Modelled Replacements in a Nanobody against an ATP-Dependent Zinc Protease from Myxococcia

The target is an ATP-dependent zinc protease from Myxococcia, of which the sequence shown may be a single domain. The binder is a nanobody of 126 residues, and both chains are numbered sequentially as shown.

Target sequence: MAPVKGHRTPVVIGWTEYVDLPDWGVRRLRAKVDTGARSSALHVENIREFPRGIVRFDVVLHRVKRDQRVHVRAHVKRRSRVRSSNGELSHRLVVETTLRLGGVEKPIEVGLVDRAKMIHRMLLGRAALAGPFLVDVDHRMLQSKRRRQQLRRTKQGGRRSRPTRSEAKPSEGRNPSASE

Starting nanobody sequence: QVQLQESGGGLVQAGGSLRLSCAASGGTLTLLNLAWFRQAPGKAREFAAGINTFRGKTDYEDSVKGRFTISRDNAKNTMYLQMNSLKPEDTAVYYCAATSTGLSTSPYRPEDYDYWGKGTQVTVSS

The two are predicted to dock like this:
């Protein structure tokens, strides 16, 4: 009998991480895990709705340098009813995008929230984390630390995780690959 | 302020090939999400192929997958659509399109793009 595999080895993440939203060119977005919520939330500015289910908004990349932002045009997938911490009911527009975290890319839904000045621009709910992720509540930035450590070790390669040169077609010399 | 100009359309027999070009000015193609749309007579303008510049990923409408290839030449600031194994149902005006905004995943719609060329006619005879 073949051994039961741990092939879906979960990616262990901290309770905060930097994530990417690659469809939009958003990198190193600070996110907090929120297992108390099913749905994820993304803090954006200038939400505007347009006909035929189009919503536009800005993802601000830097808290202080506010001109560093990505303008996004997305399709509204649905409206979600959300109760705030003070009990007030509100509606959020929900859009779809891709999460990149810990080497995993996964489609997610995010509700759009305009609440400037929060430290974490994104909350990751259970639906976004389900499947590939386990959360280590004792640690922060587990996937972000690994990426940073890899960059420091590779130095200039400039490319993280590129420790050795791939075989570029060497010149036609004899035994080009025989060099030890 | 981005201006787009298509070229390379024409008449071709079924089974033939064409390459469309889209030259850009007033903007740099590597900073834009790019697409080709087509409009057959009496039909709406529909997505054919696109590049998400942020992700570096191409997408194709199902009926053109494997036959059409979108590409760009950054040095010439030009996008291309290589169309092989052309069929009469590929007959349409082809438009290049671009936007600097981030886009969600498919389906891509004309409303998702800000800049448009004037179009080039492709006619495929049986």
């Amino acid at each position: 009998m073949a051994p039961v595999k741990g092939h879906r080895t979960p990616v262990v993440i901290g309770w905060t991480e930097y994530v990417d939203l690659p469809d939009w060119g958003v990198r190193r977005l600070r996110a907090k895990v929120d297992t108390g919520a099913r749905s994820s939330a993304l803090h954006v500015e200038n939400i505007r709705e347009f006909p035929r289910g189009i919503v536009r908004f800005d993802v601000v990349l830097h808290r202080v340098k506010r001109d560093q932002r990505v303008h996004v045009r997305a399709h509204v997938k649905r409206r979600s009813r959300v109760r705030s911490s003070n009990g007030e009911l509100s509606h959020r527009l929900v859009v779809e995008t891709t999460l990149r975290l810990g080497g995993v890319e996964k489609p997610i839904e995010v509700g759009l929230v305009d609440r400037a000045k929060m430290i974490h621009r994104m909350l990751l709910g259970r639906a976004a984390l389900a499947g590939p992720f386990l959360v280590d509540v004792d640690h922060r930035m587990l996937q972000s630390k690994r990426r940073r450590q890899q960059l420091r070790r590779t130095k200039q390669g400039g490319r993280r995780s590129r420790p050795t040169r791939s075989e570029a077609k060497p010149s036609e010399g004899r035994n080009p690959s025989a060099s030890e | 302020q981005v201006q787009l100009q298509e070229s390379g359309g024409g008449l071709v027999q079924a089974g033939g090939s064409l390459r469309l070009s889209c030259a850009a000015s007033g903007g740099t193609l590597t900073l834009l999400n790019l697409a080709w749309f087509r409009q057959a007579p009496g039909k709406a303008r529909e997505f054919a192929a696109g590049i998400n510049t942020f992700r570096g990923k191409t997408d194709y409408e199902d009926s053109v997958k494997g036959r059409f290839t979108i590409s760009r030449d950054n040095a010439k600031n030009t996008m291309y659509l290589q169309m092989n194994s052309l069929k009469p149902e590929d007959t349409a005006v082809y438009y290049c399109a671009a936007t600097s905004t981030g886009l969600s995943t498919s389906p891509y719609r004309p409303e998702d793009y800000d800049y448009w060329g004037k179009g080039t006619q492709v006619t495929v005879s049986s």

The structures are computed models, and every effect reported here rests on a structure prediction model's score of the interface, not on a measurement.

The first mutant, T101D/D112Q/Y113R, changes three residues of CDR3 in the starting nanobody. Its effect on binding is predicted to be strongly negative. In the working design, Thr101 packs against target His71, Asp112 hydrogen-bonds to Arg73 through its backbone and also to His75, and Tyr113 only grazes Arg73. The mutant is not placed reliably, so its own contacts cannot be described. One plausible reason is charge: D112Q removes a negative charge beside the basic Arg73, while Y113R adds a positive one. The starting nanobody remains the working design.

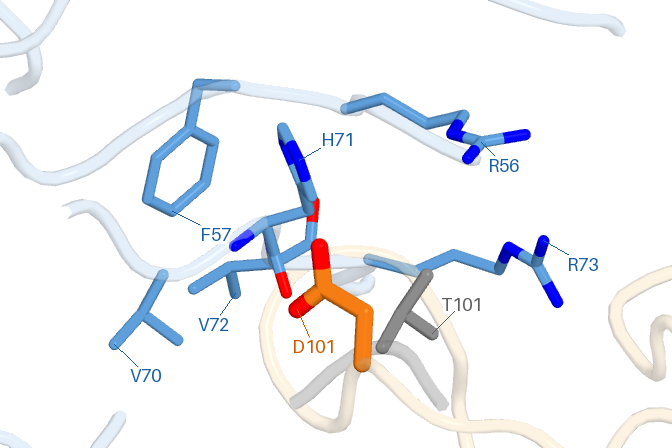
Close-up of T101D laid onto the earlier design's pose, with the old side chain in gray, the new one in orange and target residues including His71, Val72 and Arg73 in blue. Dashes in these pictures mark polar contacts in a single prediction; a bond that most other predictions lack is treated as absent in the text.

The next mutant, R55Y/T101V, pairs a CDR2 replacement with one in CDR3. The predicted outcome for engagement of the target is a large loss. Arg55 forms salt bridges with target Asp23 and Glu105, and it both hydrogen-bonds to Thr98 and packs against it. Thr101 again supplies packing on His71. No dependable placement is obtained for the mutant. Tyrosine has no positive charge to offer the two acidic residues, which may account for much of the loss, although T101V is not separated from it. Neither replacement is kept.

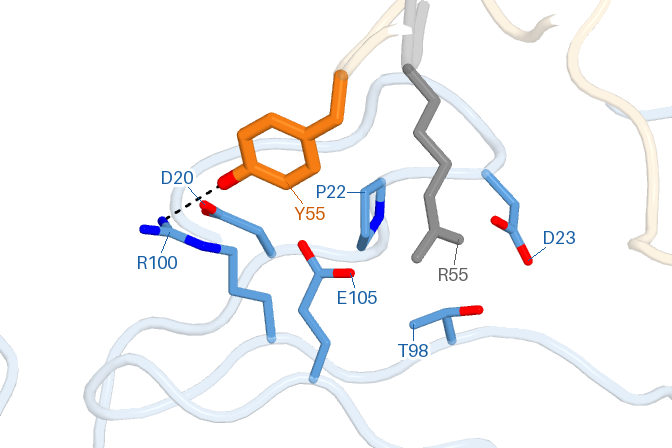
Close-up of R55Y, with target residues including Asp23, Thr98 and Glu105 drawn.

N52H/D112T also spans CDR2 and CDR3. For this mutant the predicted affinity shows a large loss against the working design. The side chain of Asn52 hydrogen-bonds to the backbone of target Asp23, and Asp112 makes the contacts with Arg73 and His75 already described. Where the new histidine and threonine would settle is uncertain in the model. Threonine, like glutamine at the same position, is uncharged, so the loss of a negative charge near Arg73 is again a reasonable inference. The working design is unchanged.

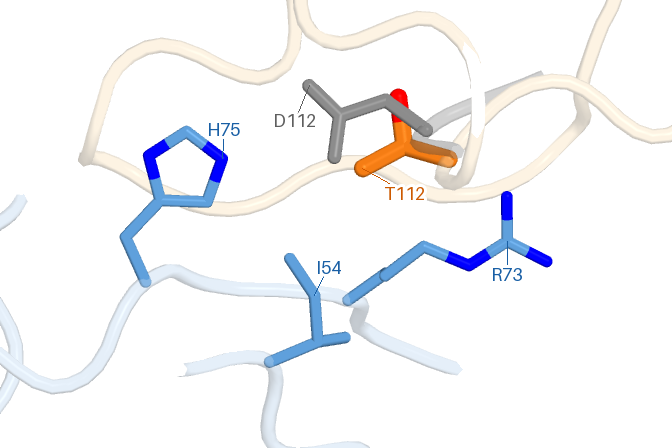
Close-up of D112T laid onto the earlier design's pose, with target residues Ile54, Arg73 and His75 drawn.

G102L/P107Y places two larger side chains in CDR3. The mutant is evaluated for its effect on binding to the target, and the predicted call is strongly unfavorable. Gly102 pairs backbone to backbone with target His71 and Arg73, whereas Pro107 merely brushes His75. The replacement contacts are unresolved. Leucine brings bulk to a position that had no side chain, and this may crowd the strand-like pairing. The contribution of P107Y is unknown, and both replacements are set aside.

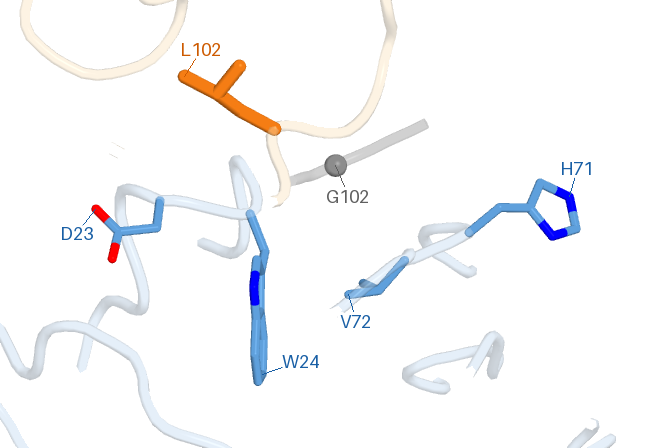
Close-up of G102L, with target residues Asp23, Trp24, His71 and Val72 drawn.

G102N/S104R/Y113I alters three positions of CDR3 at once. When it is modelled, the complex with the target is predicted to be strongly destabilized. Gly102 and Ser104 both pair with the target through their backbones, the first with His71 and Arg73, the second with Arg73. Ser104 also packs on Ala74, and Tyr113 lies at the margin near Arg73. The model settles on no trustworthy arrangement for the mutant. Asparagine and arginine are both larger than the residues they replace, so crowding is a possible cause. The starting nanobody is still the working design.

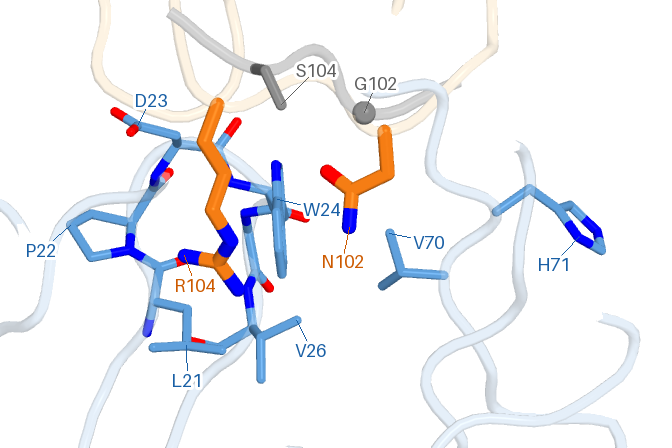
Close-up of S104R and G102N laid onto the earlier design's pose, with target residues including Asp23, Trp24, Val70 and His71 drawn.

F54M/R55K/R109K changes two neighbors in CDR2 and one residue in CDR3. Binding is predicted to improve greatly over the working design. Phe54 packs on target Trp24 and Gly25; Met54 instead packs on Asp20, Pro22, Gly25 and Arg27, and its backbone hydrogen-bonds to Arg100. Lys55 gives up the salt bridge to Glu105 but keeps the one to Asp23 and the hydrogen bond to Thr98, and it packs on Pro22 as well as Thr98. Arg109 had hydrogen-bonded to the backbone of Arg52 and packed on His75, while Lys109 has no steady contact.

The whole pose also shifts. Leu32 in CDR1 now packs on Trp24 and Gly25, and Asn52 gains a hydrogen bond to the backbone of Pro22. In exchange, the backbone hydrogen bond from Leu103 to Trp24 is lost, as are the packing and salt bridge between Glu111 and Arg52. Methionine's flexible, nonpolar side chain may suit the new packing, but the three replacements are not tested apart. All three are carried forward.

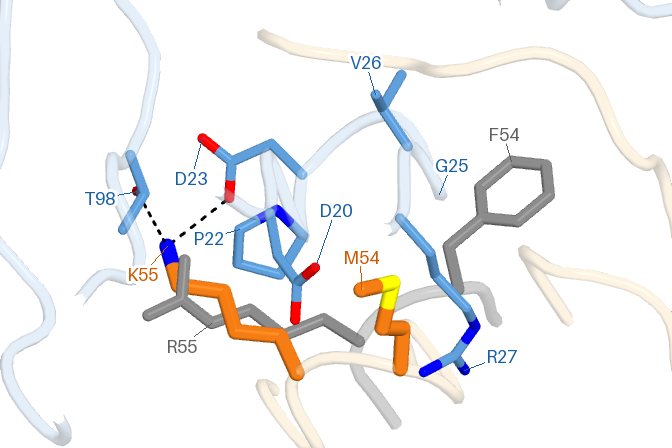
Close-up of R55K and F54M, with target residues including Asp20, Pro22, Asp23, Arg27 and Thr98 drawn.

G26Q/T105Q combines a CDR1 replacement with one in CDR3. The effect on binding is predicted to be positive, a plain gain rather than a large one. Position 26 has no steady target contact before or after. At position 105 the backbone hydrogen bond to target Arg73 is retained, and Gln105 adds both a hydrogen bond to His75 and packing against it. Glutamine is longer than threonine and carries a polar amide, which plausibly explains the added contacts. The gain still belongs to the pair, since neither replacement is tested alone. Both enter the working design.

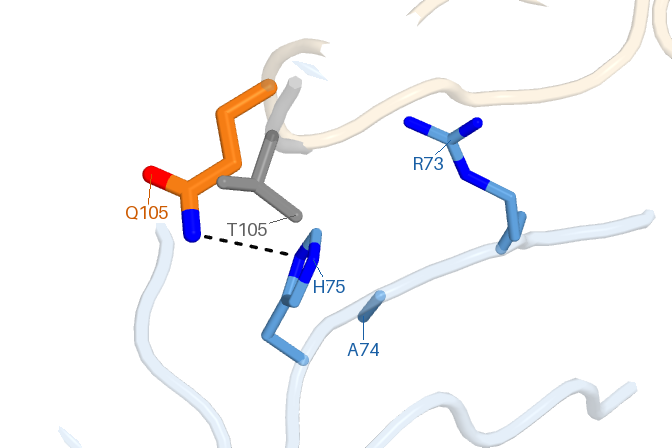
Close-up of T105Q, with target residues Arg73, Ala74 and His75 drawn.

N52R/T101N returns to two positions already examined. The predicted outcome for engagement of the target is a large loss. In the current pose, Asn52 hydrogen-bonds to the backbone of both Pro22 and Asp23, and Thr101 packs on His71 and Val72. The mutant's pose is too uncertain to show what replaces these contacts. A positive charge near Asp23 might seem attractive, yet arginine, like histidine before it, is larger than asparagine and may not fit the same space. The working design stands.

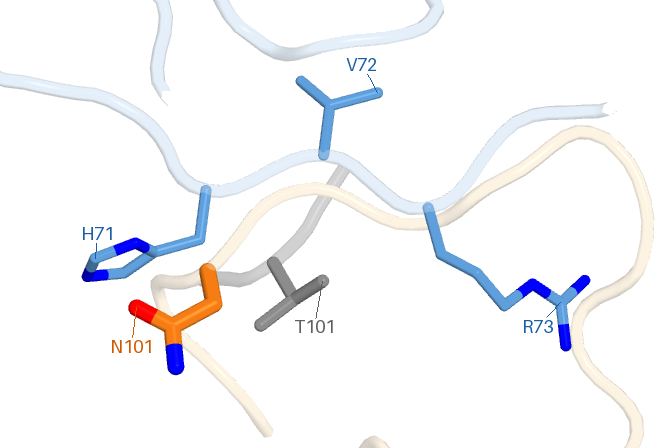
Close-up of T101N laid onto the earlier design's pose, with target residues His71, Val72 and Arg73 drawn.

T101S/L103D alters two nearby residues of CDR3. The predicted affinity again shows a large loss. Thr101 packs on target His71 and Val72, and Leu103 packs on Arg73. No new interface can be read with confidence. Aspartate could in principle attract Arg73, so charge alone does not explain the result; the loss of leucine's nonpolar surface may matter more. The smaller serine could also contribute, and the two effects cannot be divided. Neither replacement is retained.

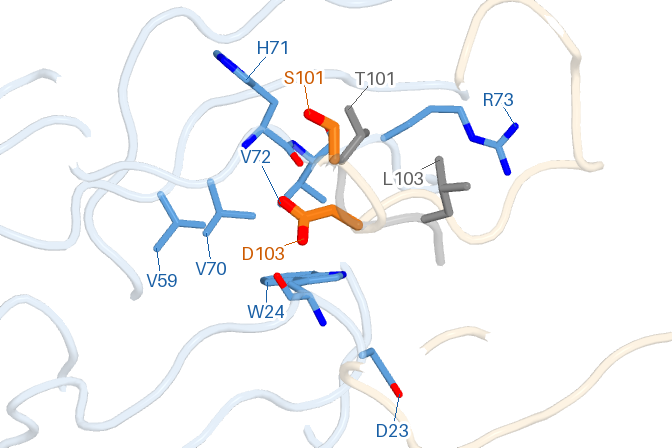
Close-up of T101S and L103D laid onto the earlier design's pose, with target residues including Trp24, His71, Val72 and Arg73 drawn.

K55A/T101N/Y108K joins one CDR2 replacement to two in CDR3. It is evaluated for its effect on binding to the target, and the predicted call is strongly unfavorable. Lys55 holds the salt bridge with Asp23, hydrogen-bonds to Thr98 and packs on Pro22 and Thr98. Thr101 packs on His71 and Val72, while Tyr108 has only slight contact with Arg73. The altered side chains cannot be located reliably. Alanine removes the positive charge facing Asp23, a likely but unisolated cause. The working design is kept as it was.

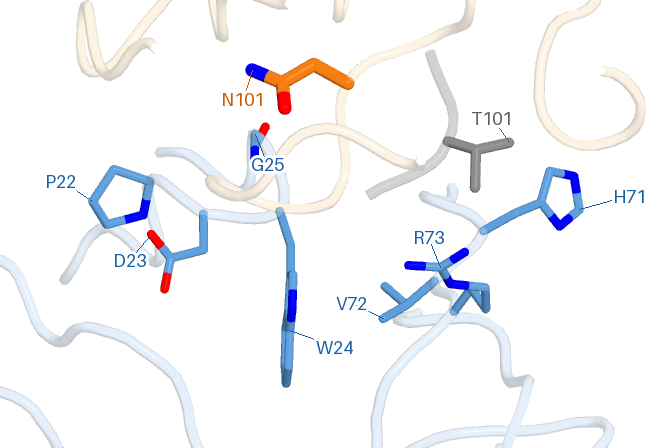
Close-up of T101N laid onto the earlier design's pose, with target residues including Pro22, Asp23, His71, Val72 and Arg73 drawn.

K55L/G102P/P107R tests a nonpolar residue at position 55 beside two CDR3 replacements. When it is modelled, the complex with the target is predicted to be strongly destabilized. The contacts at risk are those of Lys55 with Pro22, Asp23 and Thr98, the backbone pairing of Gly102 with His71 and Arg73, and the backbone hydrogen bond from Pro107 to Arg73. What the mutant forms instead is unclear. Leucine retains nonpolar bulk but, like alanine, cannot form a salt bridge with Asp23. That may contribute, though the other replacements could be equally harmful. None is adopted.

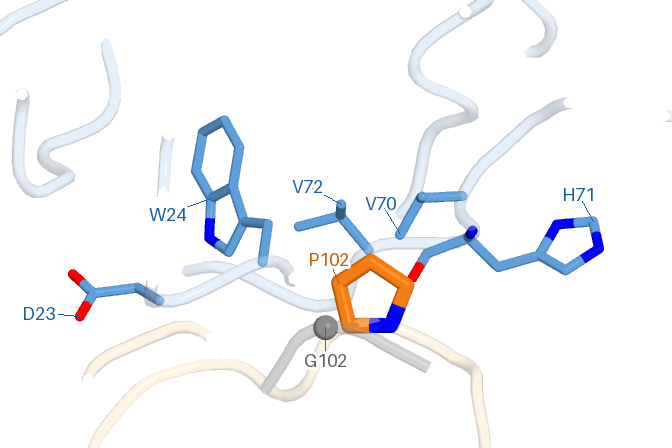
Close-up of G102P laid onto the earlier design's pose, with target residues Asp23, Trp24, Val70, His71 and Val72 drawn.

G102A/Y108W includes the smallest possible addition of a side chain at position 102. Binding is predicted to deteriorate greatly against the working design. Gly102 pairs through its backbone with His71 and Arg73, and Tyr108 touches Arg73 only lightly. The model gives no firm picture of the mutant's contacts. Even alanine's methyl group may be unwelcome where glycine lies against the target, but Y108W could share the blame. The working design does not change.

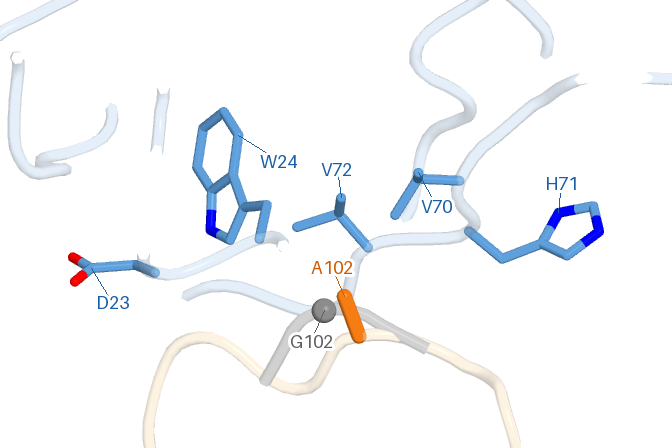
Close-up of G102A, with target residues Asp23, Trp24, Val70, His71 and Val72 drawn.

S104D/S106D introduces two acidic residues into CDR3. Its effect on binding is predicted to be strongly negative. Ser104 pairs backbone to backbone with Arg73 and packs on Ala74; Ser106 makes only marginal contact with Arg73 and His75. The new aspartates have no reliable placement. Negative charge near Arg73 looks favorable on paper, so the contacts do not readily explain the failure. Aspartate is larger than serine, and limited space at position 104 is one possibility. Both serines stay.

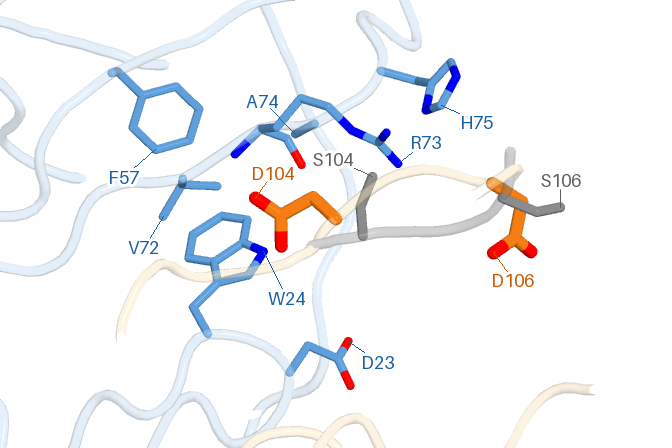
Close-up of S104D and S106D laid onto the earlier design's pose, with target residues including Trp24, Arg73, Ala74 and His75 drawn.

M54F/T101E/P107G restores the original phenylalanine at position 54 and changes two CDR3 residues. The predicted outcome for engagement of the target is a large loss. Met54 packs on Asp20, Pro22, Gly25 and Arg27 and hydrogen-bonds through its backbone to Arg100. Thr101 packs on His71 and Val72, and the backbone of Pro107 hydrogen-bonds to Arg73. The fate of these contacts is not resolved. A rigid aromatic ring may suit the shifted pose less well than flexible methionine, but this mutant does not isolate that effect. Met54 remains.

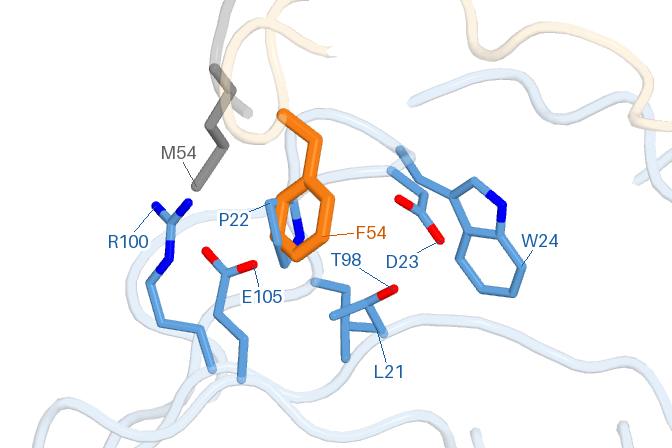
Close-up of M54F laid onto the earlier design's pose, with target residues including Pro22, Asp23, Trp24 and Arg100 drawn.

K55F/G102S/S104T makes one replacement in CDR2 and two in CDR3. Its predicted affinity shows a large loss. Lys55 is the charged partner of Asp23, while Gly102 and Ser104 supply backbone pairing along His71 and Arg73, with Ser104 also packing on Ala74. The model cannot fix how the mutant would sit. Phenylalanine, like tyrosine, alanine and leucine, carries no positive charge for Asp23, which fits the result without proving the cause. The working design is retained.

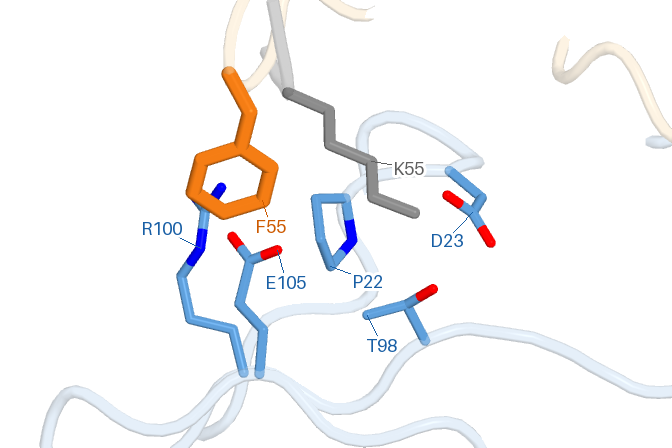
Close-up of K55F laid onto the earlier design's pose, with target residues Pro22, Asp23, Thr98, Arg100 and Glu105 drawn.

S104I/P107Y places two bulkier residues in CDR3. It is evaluated for its effect on binding to the target, and the predicted call is strongly unfavorable. Ser104 contributes backbone pairing with Arg73 and packing on Ala74, and Pro107 contributes a backbone hydrogen bond to Arg73. Neither new side chain has a dependable position. Isoleucine is larger than serine, as are all the other residues tried at position 104, so crowding remains a reasonable inference. Neither replacement is accepted.

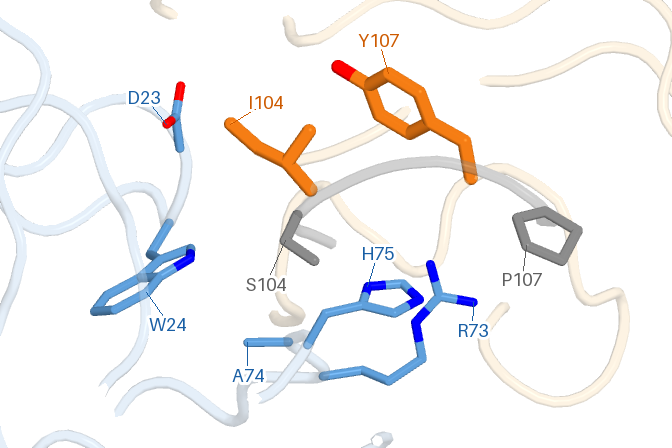
Close-up of S104I and P107Y laid onto the earlier design's pose, with target residues Asp23, Trp24, Arg73, Ala74 and His75 drawn.

The overall best design is therefore the nanobody carrying G26Q/F54M/R55K/T105Q/R109K. It is predicted to bind far better than the starting nanobody, and its modelled interface is held with moderate confidence.

Final nanobody sequence: QVQLQESGGGLVQAGGSLRLSCAASQGTLTLLNLAWFRQAPGKAREFAAGINTMKGKTDYEDSVKGRFTISRDNAKNTMYLQMNSLKPEDTAVYYCAATSTGLSQSPYKPEDYDYWGKGTQVTVSS

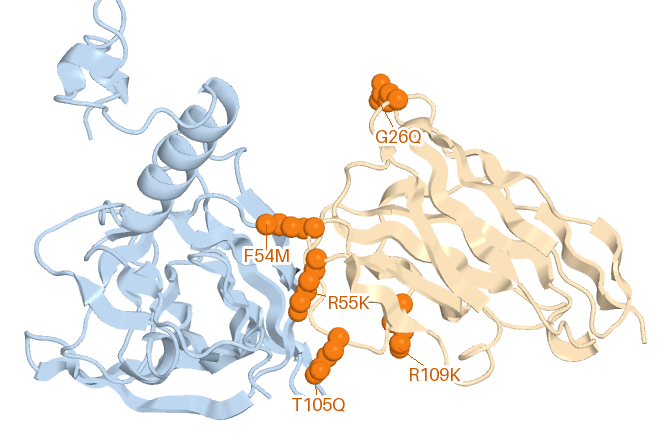
The whole final complex, with the target in pale blue, the binder in pale orange and the side chains that differ from the start shown as orange spheres.

Taken together, the predictions favor a binder that meets this target with two differently charged regions. In CDR2, a positive residue at position 55 suits Asp23, and lysine is the version carried by the best design; the four uncharged replacements all accompany large losses. Asn52 reaches the backbone of Pro22 and Asp23, and the larger histidine and arginine both fare badly in combination. Methionine at position 54 provides broad packing, supported by Leu32 in CDR1, which is never varied.

In CDR3, the predictions favor compact residues along the His71 to Ala74 strand. Glycine at 102 and serine at 104 are best left alone, since every larger residue tried there belongs to a failed mutant. Thr101 also appears worth keeping: acidic, amide, smaller and nonpolar replacements all fail in company, without revealing one simple rule. Leu103 offers nonpolar packing on Arg73, and Gln105 adds polar contact with His75. Pro107 supplies a backbone contact, and none of its replacements is favored.

Asp112 forms salt bridges with Arg56 and Arg73 in the final model, so a negative charge is favored there; the two uncharged replacements fail in the earlier pose. The main things to avoid are losing charge at 55 or 112 and adding bulk at 102 or 104. These remain cautious lessons, because every mutant combines replacements and no single position is tested alone.